Target, a YafQ family toxin from a gammaproteobacterial type II toxin-antitoxin system: MRRSCSRTSAYDVPAGRTHRFKKDVALARRRGKDLSKLRHILERLIAEEPLSDRHRDHPLIGDDVGRSECRVEPDWLLLYKLEGEDIIFERTGPHADLFR

Starting nanobody: QVQLVESGGGLVQAGDSLRLACAASGITSGIRDMGWFRQAPGKEREYIARITWFGGRTYYADSVKGRYTISRDNAKNTAYLQMNSLKPEDTANYYCAALATILADLDPIVELYWGQGTQVTVSS

Backbone model:
Amino acid sequence: MRRSCSRTSAYDVPAGRTHRFKKDVALARRRGKDLSKLRHILERLIAEEPLSDRHRDHPLIGDDVGRSECRVEPDWLLLYKLEGEDIIFERTGPHADLFR
Amino acid sequence: QVQLVESGGGLVQAGDSLRLACAASGITSGIRDMGWFRQAPGKEREYIARITWFGGRTYYADSVKGRYTISRDNAKNTAYLQMNSLKPEDTANYYCAALATILADLDPIVELYWGQGTQVTVSS
């Protein structure tokens, strides 16, 4: 889109996460999870750098088309979405919290 | 935060070339685009060119197409603007801009960053 790079306003910048993601992170912190592991994955995704195979990063299908999932740990998932040039972090937590 | 520093501006004659550089520092891993704008006195800031960071795809305003070339060096976190066949009407303050995603306490924020500008003056 022509306007996205021709904007002159300093405040005309899109956001890249959901309100629920923020709450999920706070819950992970209260549960004692090592948030540096999550930070590492977020940084690599933002930089468009590959994740190692152990994180099992993959797109979702069906009703969740457009979303991707990866593993911070075996039972600690990150759900995110690619919309155009934006990355949106949607949810993070154990399977039971994300898929009930 | 991303900080942008332009260099390479100056006084040149019509027909000359100049190469501007914009060096990004700070948290640069989230840079998605870098680009150039210019502003002549009393005029609105004008888009010139941009380059996508991960695909290297370039876009140009019609006013400079064919005369200016944008490029990047990802290893140095630097974008360049090669300006050829300069005209007096190219005289302006040239600003670098970067669109970047940063993490603030694990919160991703997409922000637009501006350099301080570098003056280019083209005399006839």

The target's site combined a hydrophobic helical surface (Val25, Leu35, Leu42, Ile46), basic residues (Arg17, Lys22, Arg29, Arg39), acidic ones (Glu48, Glu85, Asp86) and a loop around Val13. All structures and binding effects here came from computation, not experiment. Numbering is sequential along each chain, without an antibody scheme. Replaced residues are always the nanobody's, and their contact partners the target's.

The first design was L103S/D105L, in CDR3. Leu103 had rested against Leu42 and Ile46, and Asp105 had formed a salt bridge with Arg29. Predicted binding was greatly reduced. No reliable pose emerged, plausibly because hydrophobic packing and a charge pair were removed together.

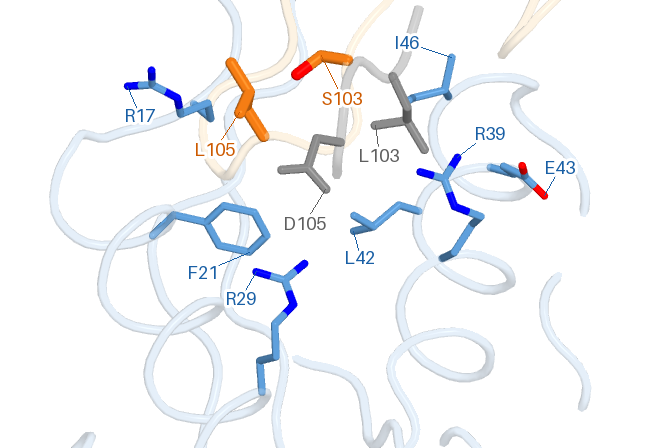
L103S/D105L overlaid on the earlier pose near Arg29, Leu42 and Ile46, with old side chains gray, new ones orange and target residues blue. Only one of the repeated predictions is pictured each time, with dashes for its possible hydrogen bonds; the text counts only contacts that most of the models share.

D33L/R50I/L106Y changed CDR1's Asp33, close to the like-charged Glu85; CDR2's Arg50, which grazed Glu85; and CDR3's Leu106, against Val25, Leu35 and Arg39. It ranked lower than the start. The complex could not be modelled confidently, leaving the cause open.

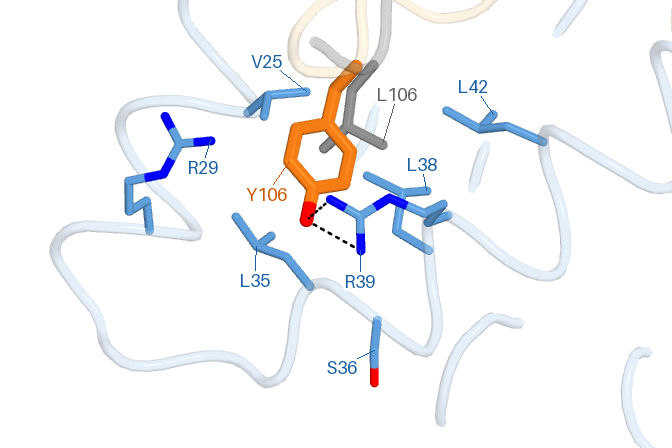
L106Y near Val25, Leu35 and Arg39.

L106M/D107Y replaced the same leucine along with Asp107, the partner of Arg17. Predicted binding was essentially unchanged. Methionine touched Val25, Leu38 and Arg39, while tyrosine lay against Lys22, perhaps offsetting the lost salt bridge.

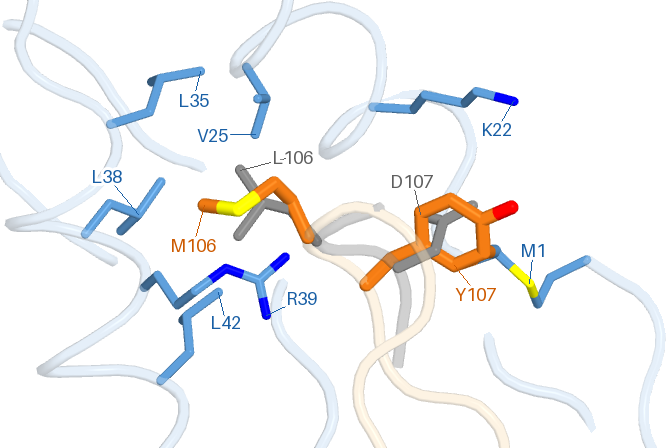
L106M/D107Y near Lys22, Val25 and Leu38.

L103I/P108E altered Leu103, on Leu42 and Ile46, and Pro108, on Gly16, Arg17 and Phe89. This design ranked far lower and had no dependable pose. A carboxylate beside Phe89 may have been costly to bury.

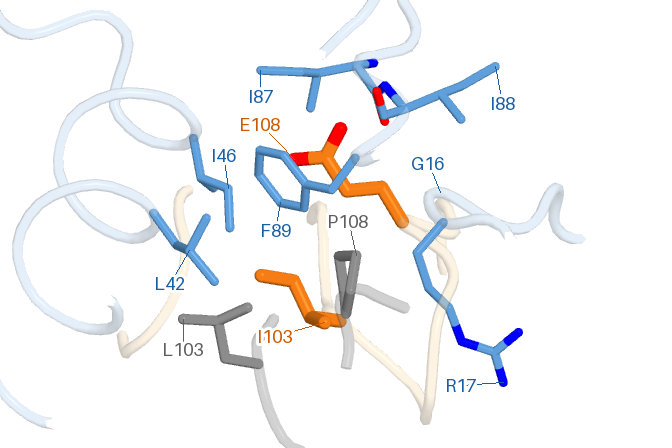
L103I/P108E overlaid on the earlier pose near Leu42, Ile46 and Phe89.

D33S/L106A/L112I changed the aspartate near Glu85, the leucine on Val25, Leu35 and Arg39, and CDR3's Leu112, which had no lasting contact. It was predicted to strengthen binding greatly and became the best design so far. Ser33 had no stable partner, Ala106 skimmed the helices, and Ile112 reached Val13. The nanobody's Leu103 also gained Glu43, and its Asp105 paired with Arg39. Less repulsion, less crowding or the new packing could each have contributed.

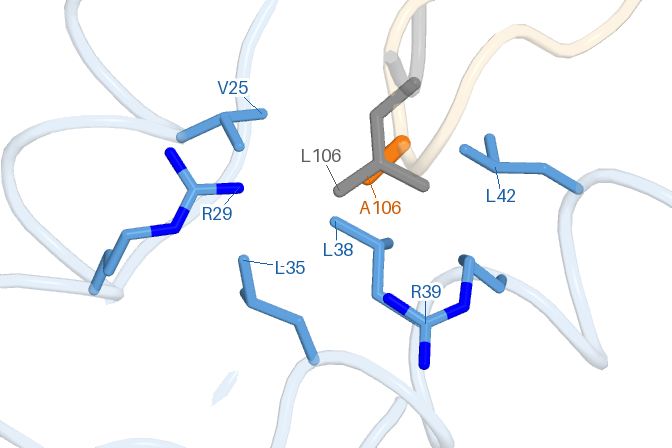
L106A near Val25, Leu38 and Arg39.

On that background came R32K/A106F/V110F. CDR1's Arg32 had hydrogen-bonded to the Ile46 and Glu85 backbones, paired with Glu48 and touched Ile87; Ala106 had skimmed the helices; Val110 had covered Val13 and Pro14. The result was far inferior by the score. Lysine kept only Ile46 and Glu48, Phe106 pressed on the helices, and Phe110 lost Val13. Arginine's branched hydrogen bonding may have been missed, or the rings were too bulky.

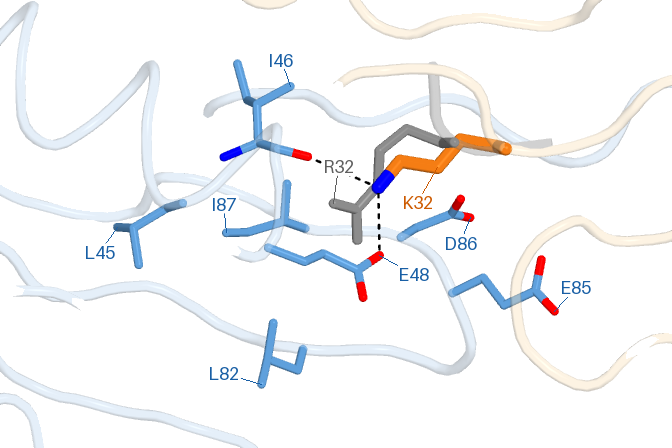
R32K near Ile46, Glu48 and Glu85.

D105N/A106R/D107G replaced that lightly touching alanine and two acids: Asp105, paired with Arg29 and Arg39, and Asp107, paired with Arg17 and Lys22. Predicted binding fell sharply, with no trustworthy pose. The more positive loop was probably repelled by this basic patch.

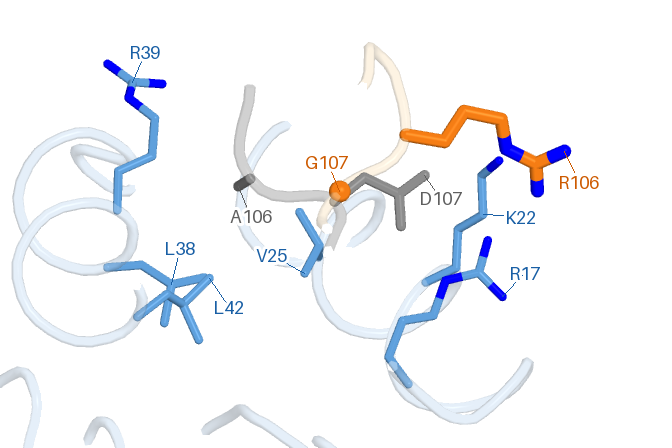
A106R/D107G overlaid on the earlier pose near Arg17, Lys22 and Arg39.

In R57K/L99Y, CDR2's Arg57 had brushed Gly84 and Glu85, and CDR3's Leu99 had touched Val13. The design ranked higher, and both replacements were kept. Lys57 made no persistent contact, while Tyr99 lay against Arg7, possibly benefiting from the attraction between aromatic rings and arginine.

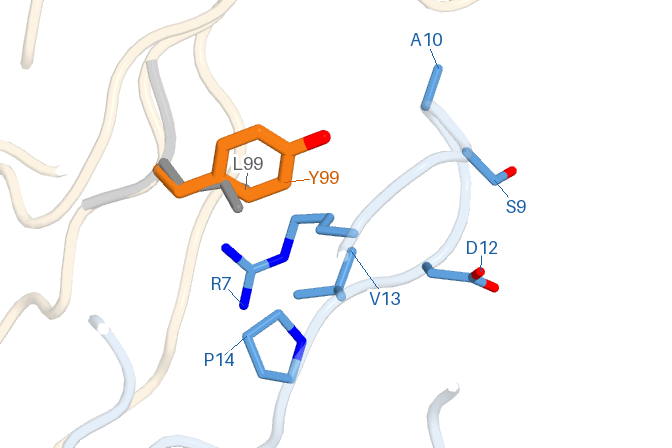
L99Y near Arg7 and Val13.

Y99K/A106V then exchanged the tyrosine on Arg7 and the alanine by the helices. Predicted binding was improved, making this the best design so far. Lys99 formed salt bridges with Glu85 and Asp86, hydrogen-bonded to the Asp12 backbone and touched Tyr11, while Val106 met Leu35 and Arg39. The nanobody's Gly35, Phe37 and Ala97 also engaged the target's Tyr11. Charge matching and this enclosure likely helped, although neither replacement was tested alone.

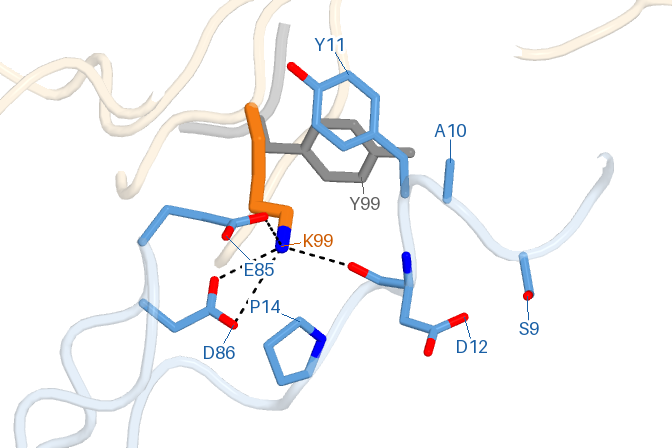
Y99K near Tyr11, Asp12, Glu85 and Asp86.

M34L/R50Y/T101V changed Met34, whose backbone bonded to Tyr11; Arg50, now on Tyr11 and paired with Glu85; and Thr101, on Ile46. It was predicted to weaken binding. Val101 retained Ile46, but Leu34 and Tyr50 only grazed Tyr11 and the salt bridge disappeared, a plausible explanation.

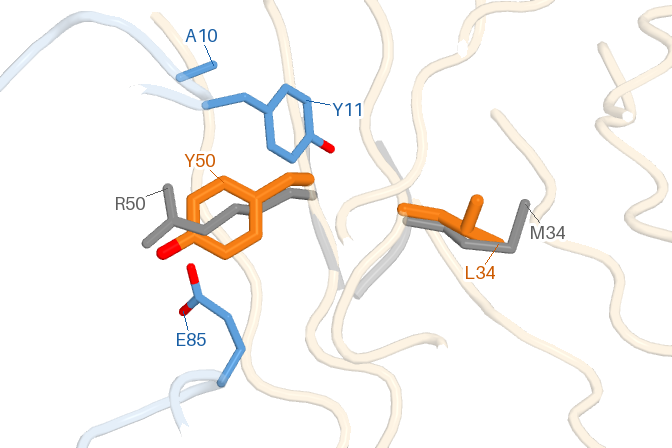
M34L/R50Y near Tyr11 and Glu85.

S33A/K99D/V110D replaced Ser33, by now hydrogen-bonded to Tyr11, along with Lys99 at the acidic pair and Val110 on Val13 and Pro14. It ranked far lower. Ala33 and Asp99 had no lasting partners, and Asp110 moved to Ala15. Reversing the charge beside Glu85 and Asp86 probably hurt.

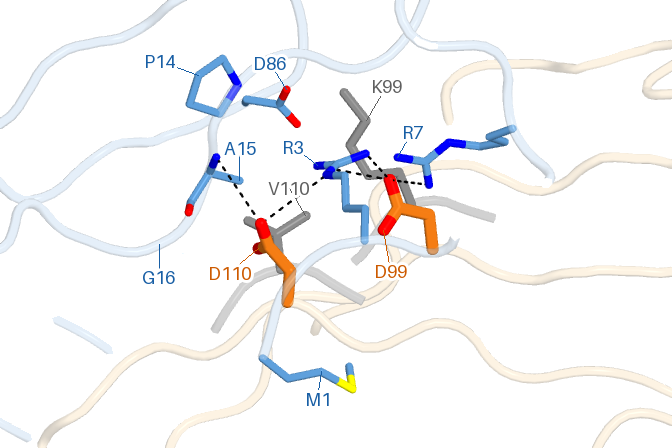
K99D/V110D near Pro14, Ala15 and Asp86.

With D105P/D107Y, the contacts involved were Asp105's to Arg29 and Arg39, and Asp107's to Arg17 and Lys22. Predicted binding was strongly reduced. Proline scarcely reached Arg39, and tyrosine leaned on Arg17 and Val25. Since D107Y had been tolerated alongside L106M, the proline or the loss of both acids seemed the likelier cause.

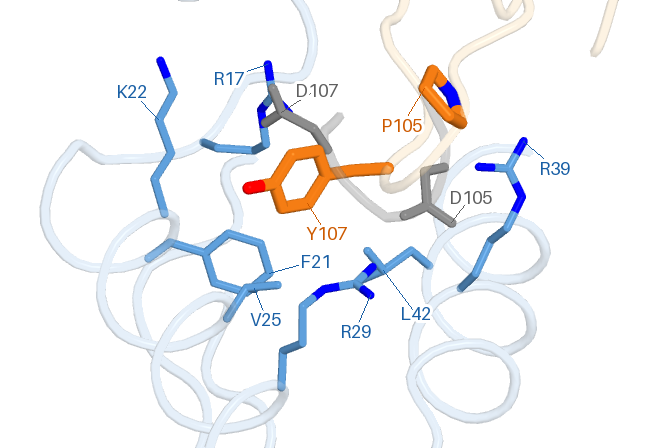
D105P/D107Y near Arg17, Val25 and Arg29.

D105N/V110W swapped the aspartate paired with Arg29 and the valine on Val13 and Pro14. By the score it was much inferior. Asn105 made no salt bridge, Trp110 lay on Ala15, Gly16 and Asp86, and the nanobody's Lys99 and Ile112 lost Asp12 and Val13, respectively. The large ring may have disturbed its neighbors.

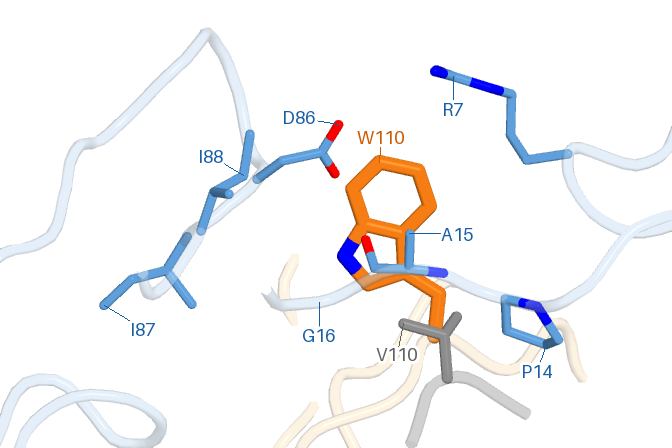
V110W near Ala15, Gly16 and Asp86.

S33R/A97G altered two small residues touching Tyr11. The design ranked lower. Arg33 paired with Asp86, but the pose shifted and the nanobody's Gly35 and Phe37 also let go of Tyr11. One salt bridge apparently could not repay those losses.

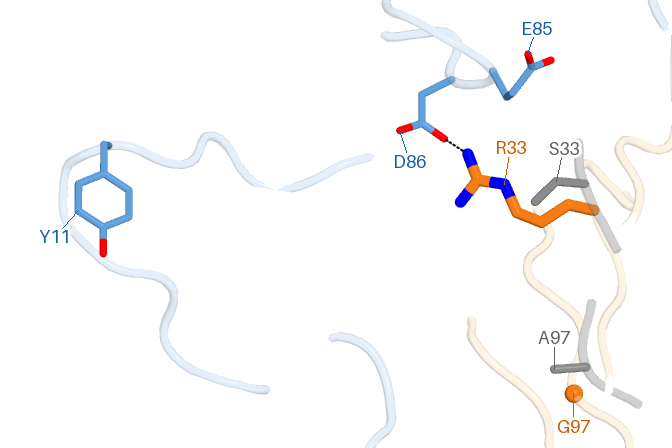
S33R/A97G near Tyr11, Glu85 and Asp86.

F54W/P108Q changed CDR2's Phe54, on Ala47 and Glu48, and Pro108, on Gly16, Arg17, Phe21 and Phe89. Predicted binding was reduced. Trp54 kept the same partners and Gln108 hydrogen-bonded to the Ile87 and Phe89 backbones, but the nanobody's Asp107 lost Arg17. Proline's rigid ring may have held the loop in place.

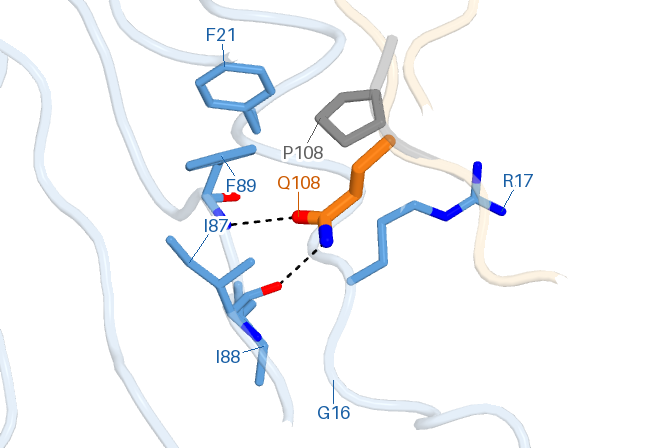
P108Q near Arg17, Ile87 and Phe89.

P108S/V110Y replaced that proline and the valine covering Val13 and Pro14. It was predicted to weaken binding markedly. Serine retained only Gly16 and Phe89, while tyrosine spread from Val13 to Gly16 and reached Asp86 and Ile87. Broader contact apparently did not compensate for a poorer fit.

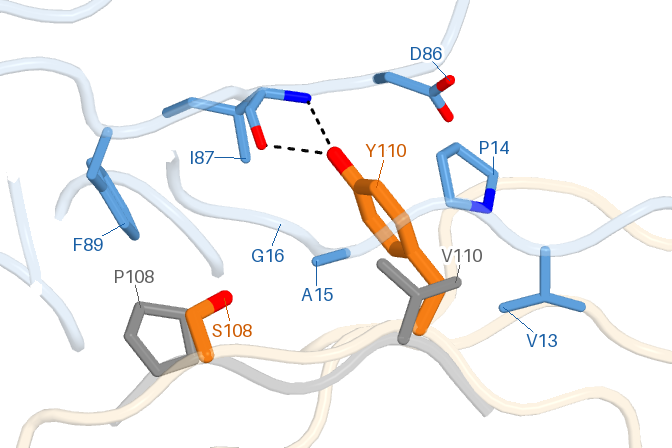
P108S/V110Y near Val13, Gly16 and Phe89.

S33L/P108D changed the serine bonded to Tyr11 and the proline against Phe21 and Phe89. This ranked far lower, and its placement was uncertain. As with glutamate at 108, charge beside those rings may have been unfavorable.

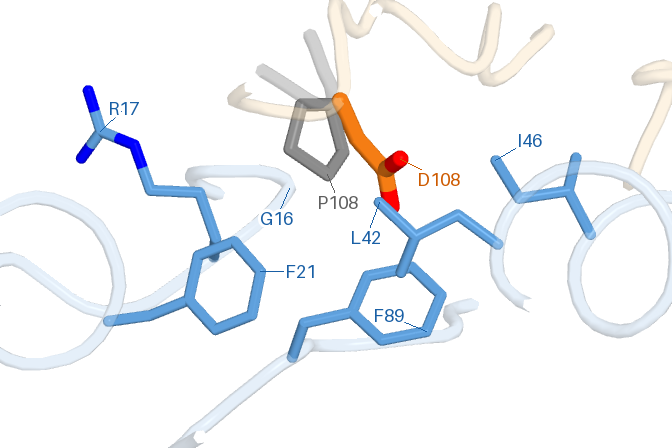
P108D overlaid on the earlier pose near Phe21 and Phe89.

D107T/V110L replaced the acid bridging Arg17 and Lys22, and the valine on Val13 and Pro14. It was inferior by the score. Threonine touched only Lys22, leucine only Val13, and the nanobody's Pro108 lost Gly16 and Arg17, suggesting a less well seated loop.

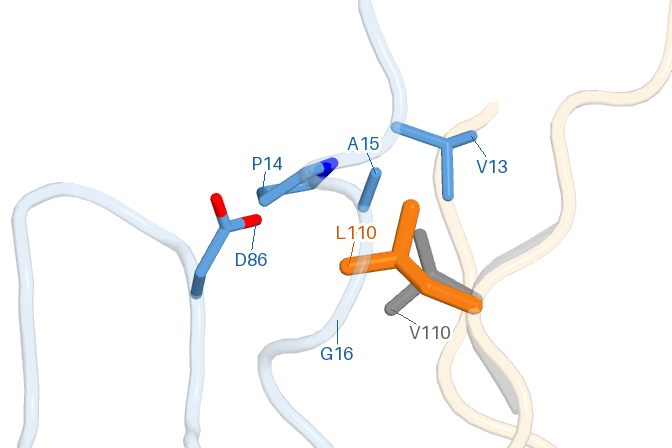
V110L near Val13 and Pro14.

L103E/P108Y changed Leu103, against Arg39, Leu42, Glu43 and Ile46, and the proline beside Phe21 and Phe89. Predicted binding dropped steeply, with no credible pose. An acid on hydrophobic surface and an oversized ring were both possible causes.

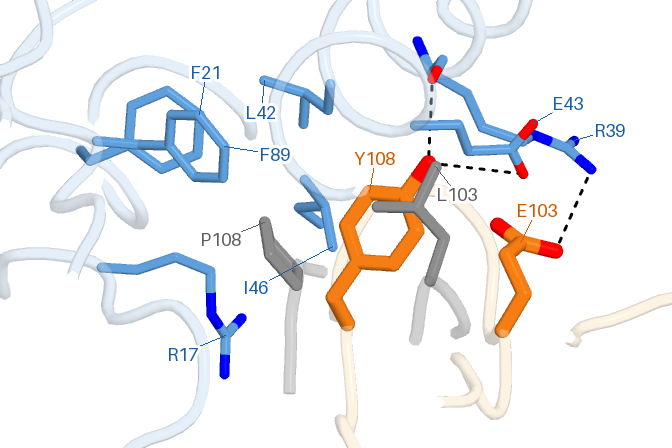
L103E/P108Y overlaid on the earlier pose near Phe21, Leu42 and Phe89.

The best design overall carried D33S/R57K/L99K/L106V/L112I, ranked far higher than the start and had a confidently predicted interface: QVQLVESGGGLVQAGDSLRLACAASGITSGIRSMGWFRQAPGKEREYIARITWFGGKTYYADSVKGRYTISRDNAKNTAYLQMNSLKPEDTANYYCAAKATILADVDPIVEIYWGQGTQVTVSS

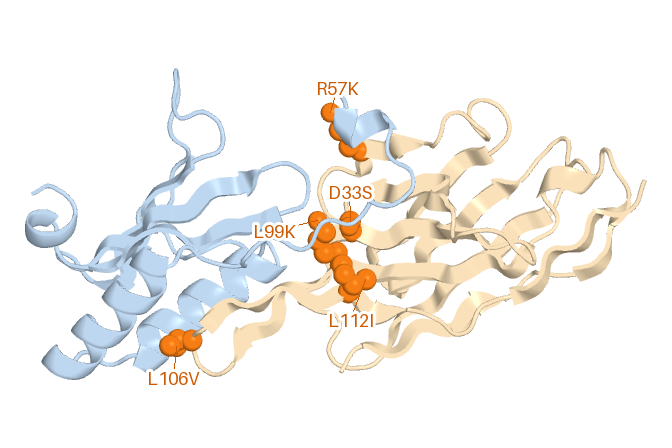
The final complex, with the target pale blue, the nanobody pale orange and side chains differing from the start as orange spheres.

Because replacements always came in groups, preferences at single positions remain inferences. The predictions favored a CDR3 matching the target's charges: Lys99 toward Glu85 and Asp86, and Asp105 and Asp107 toward Arg29, Arg17 and Lys22. Around these they favored modest hydrophobic side chains, with Leu103 and valine or alanine at 106 on the helices, Pro108 against Phe21 and Phe89, and Val110 and Ile112 on Val13.

Elsewhere, they favored the nanobody's Arg32 for backbone hydrogen bonds and pairing with Glu48, and its small Ser33 and Ala97, with Phe37 and Arg50, around the target's Tyr11. They disfavored designs with acids at nanobody positions 33 or 99, polar residues at 103, loss of Asp105 or Pro108, aromatic or basic residues at 106, and larger or charged residues at 110.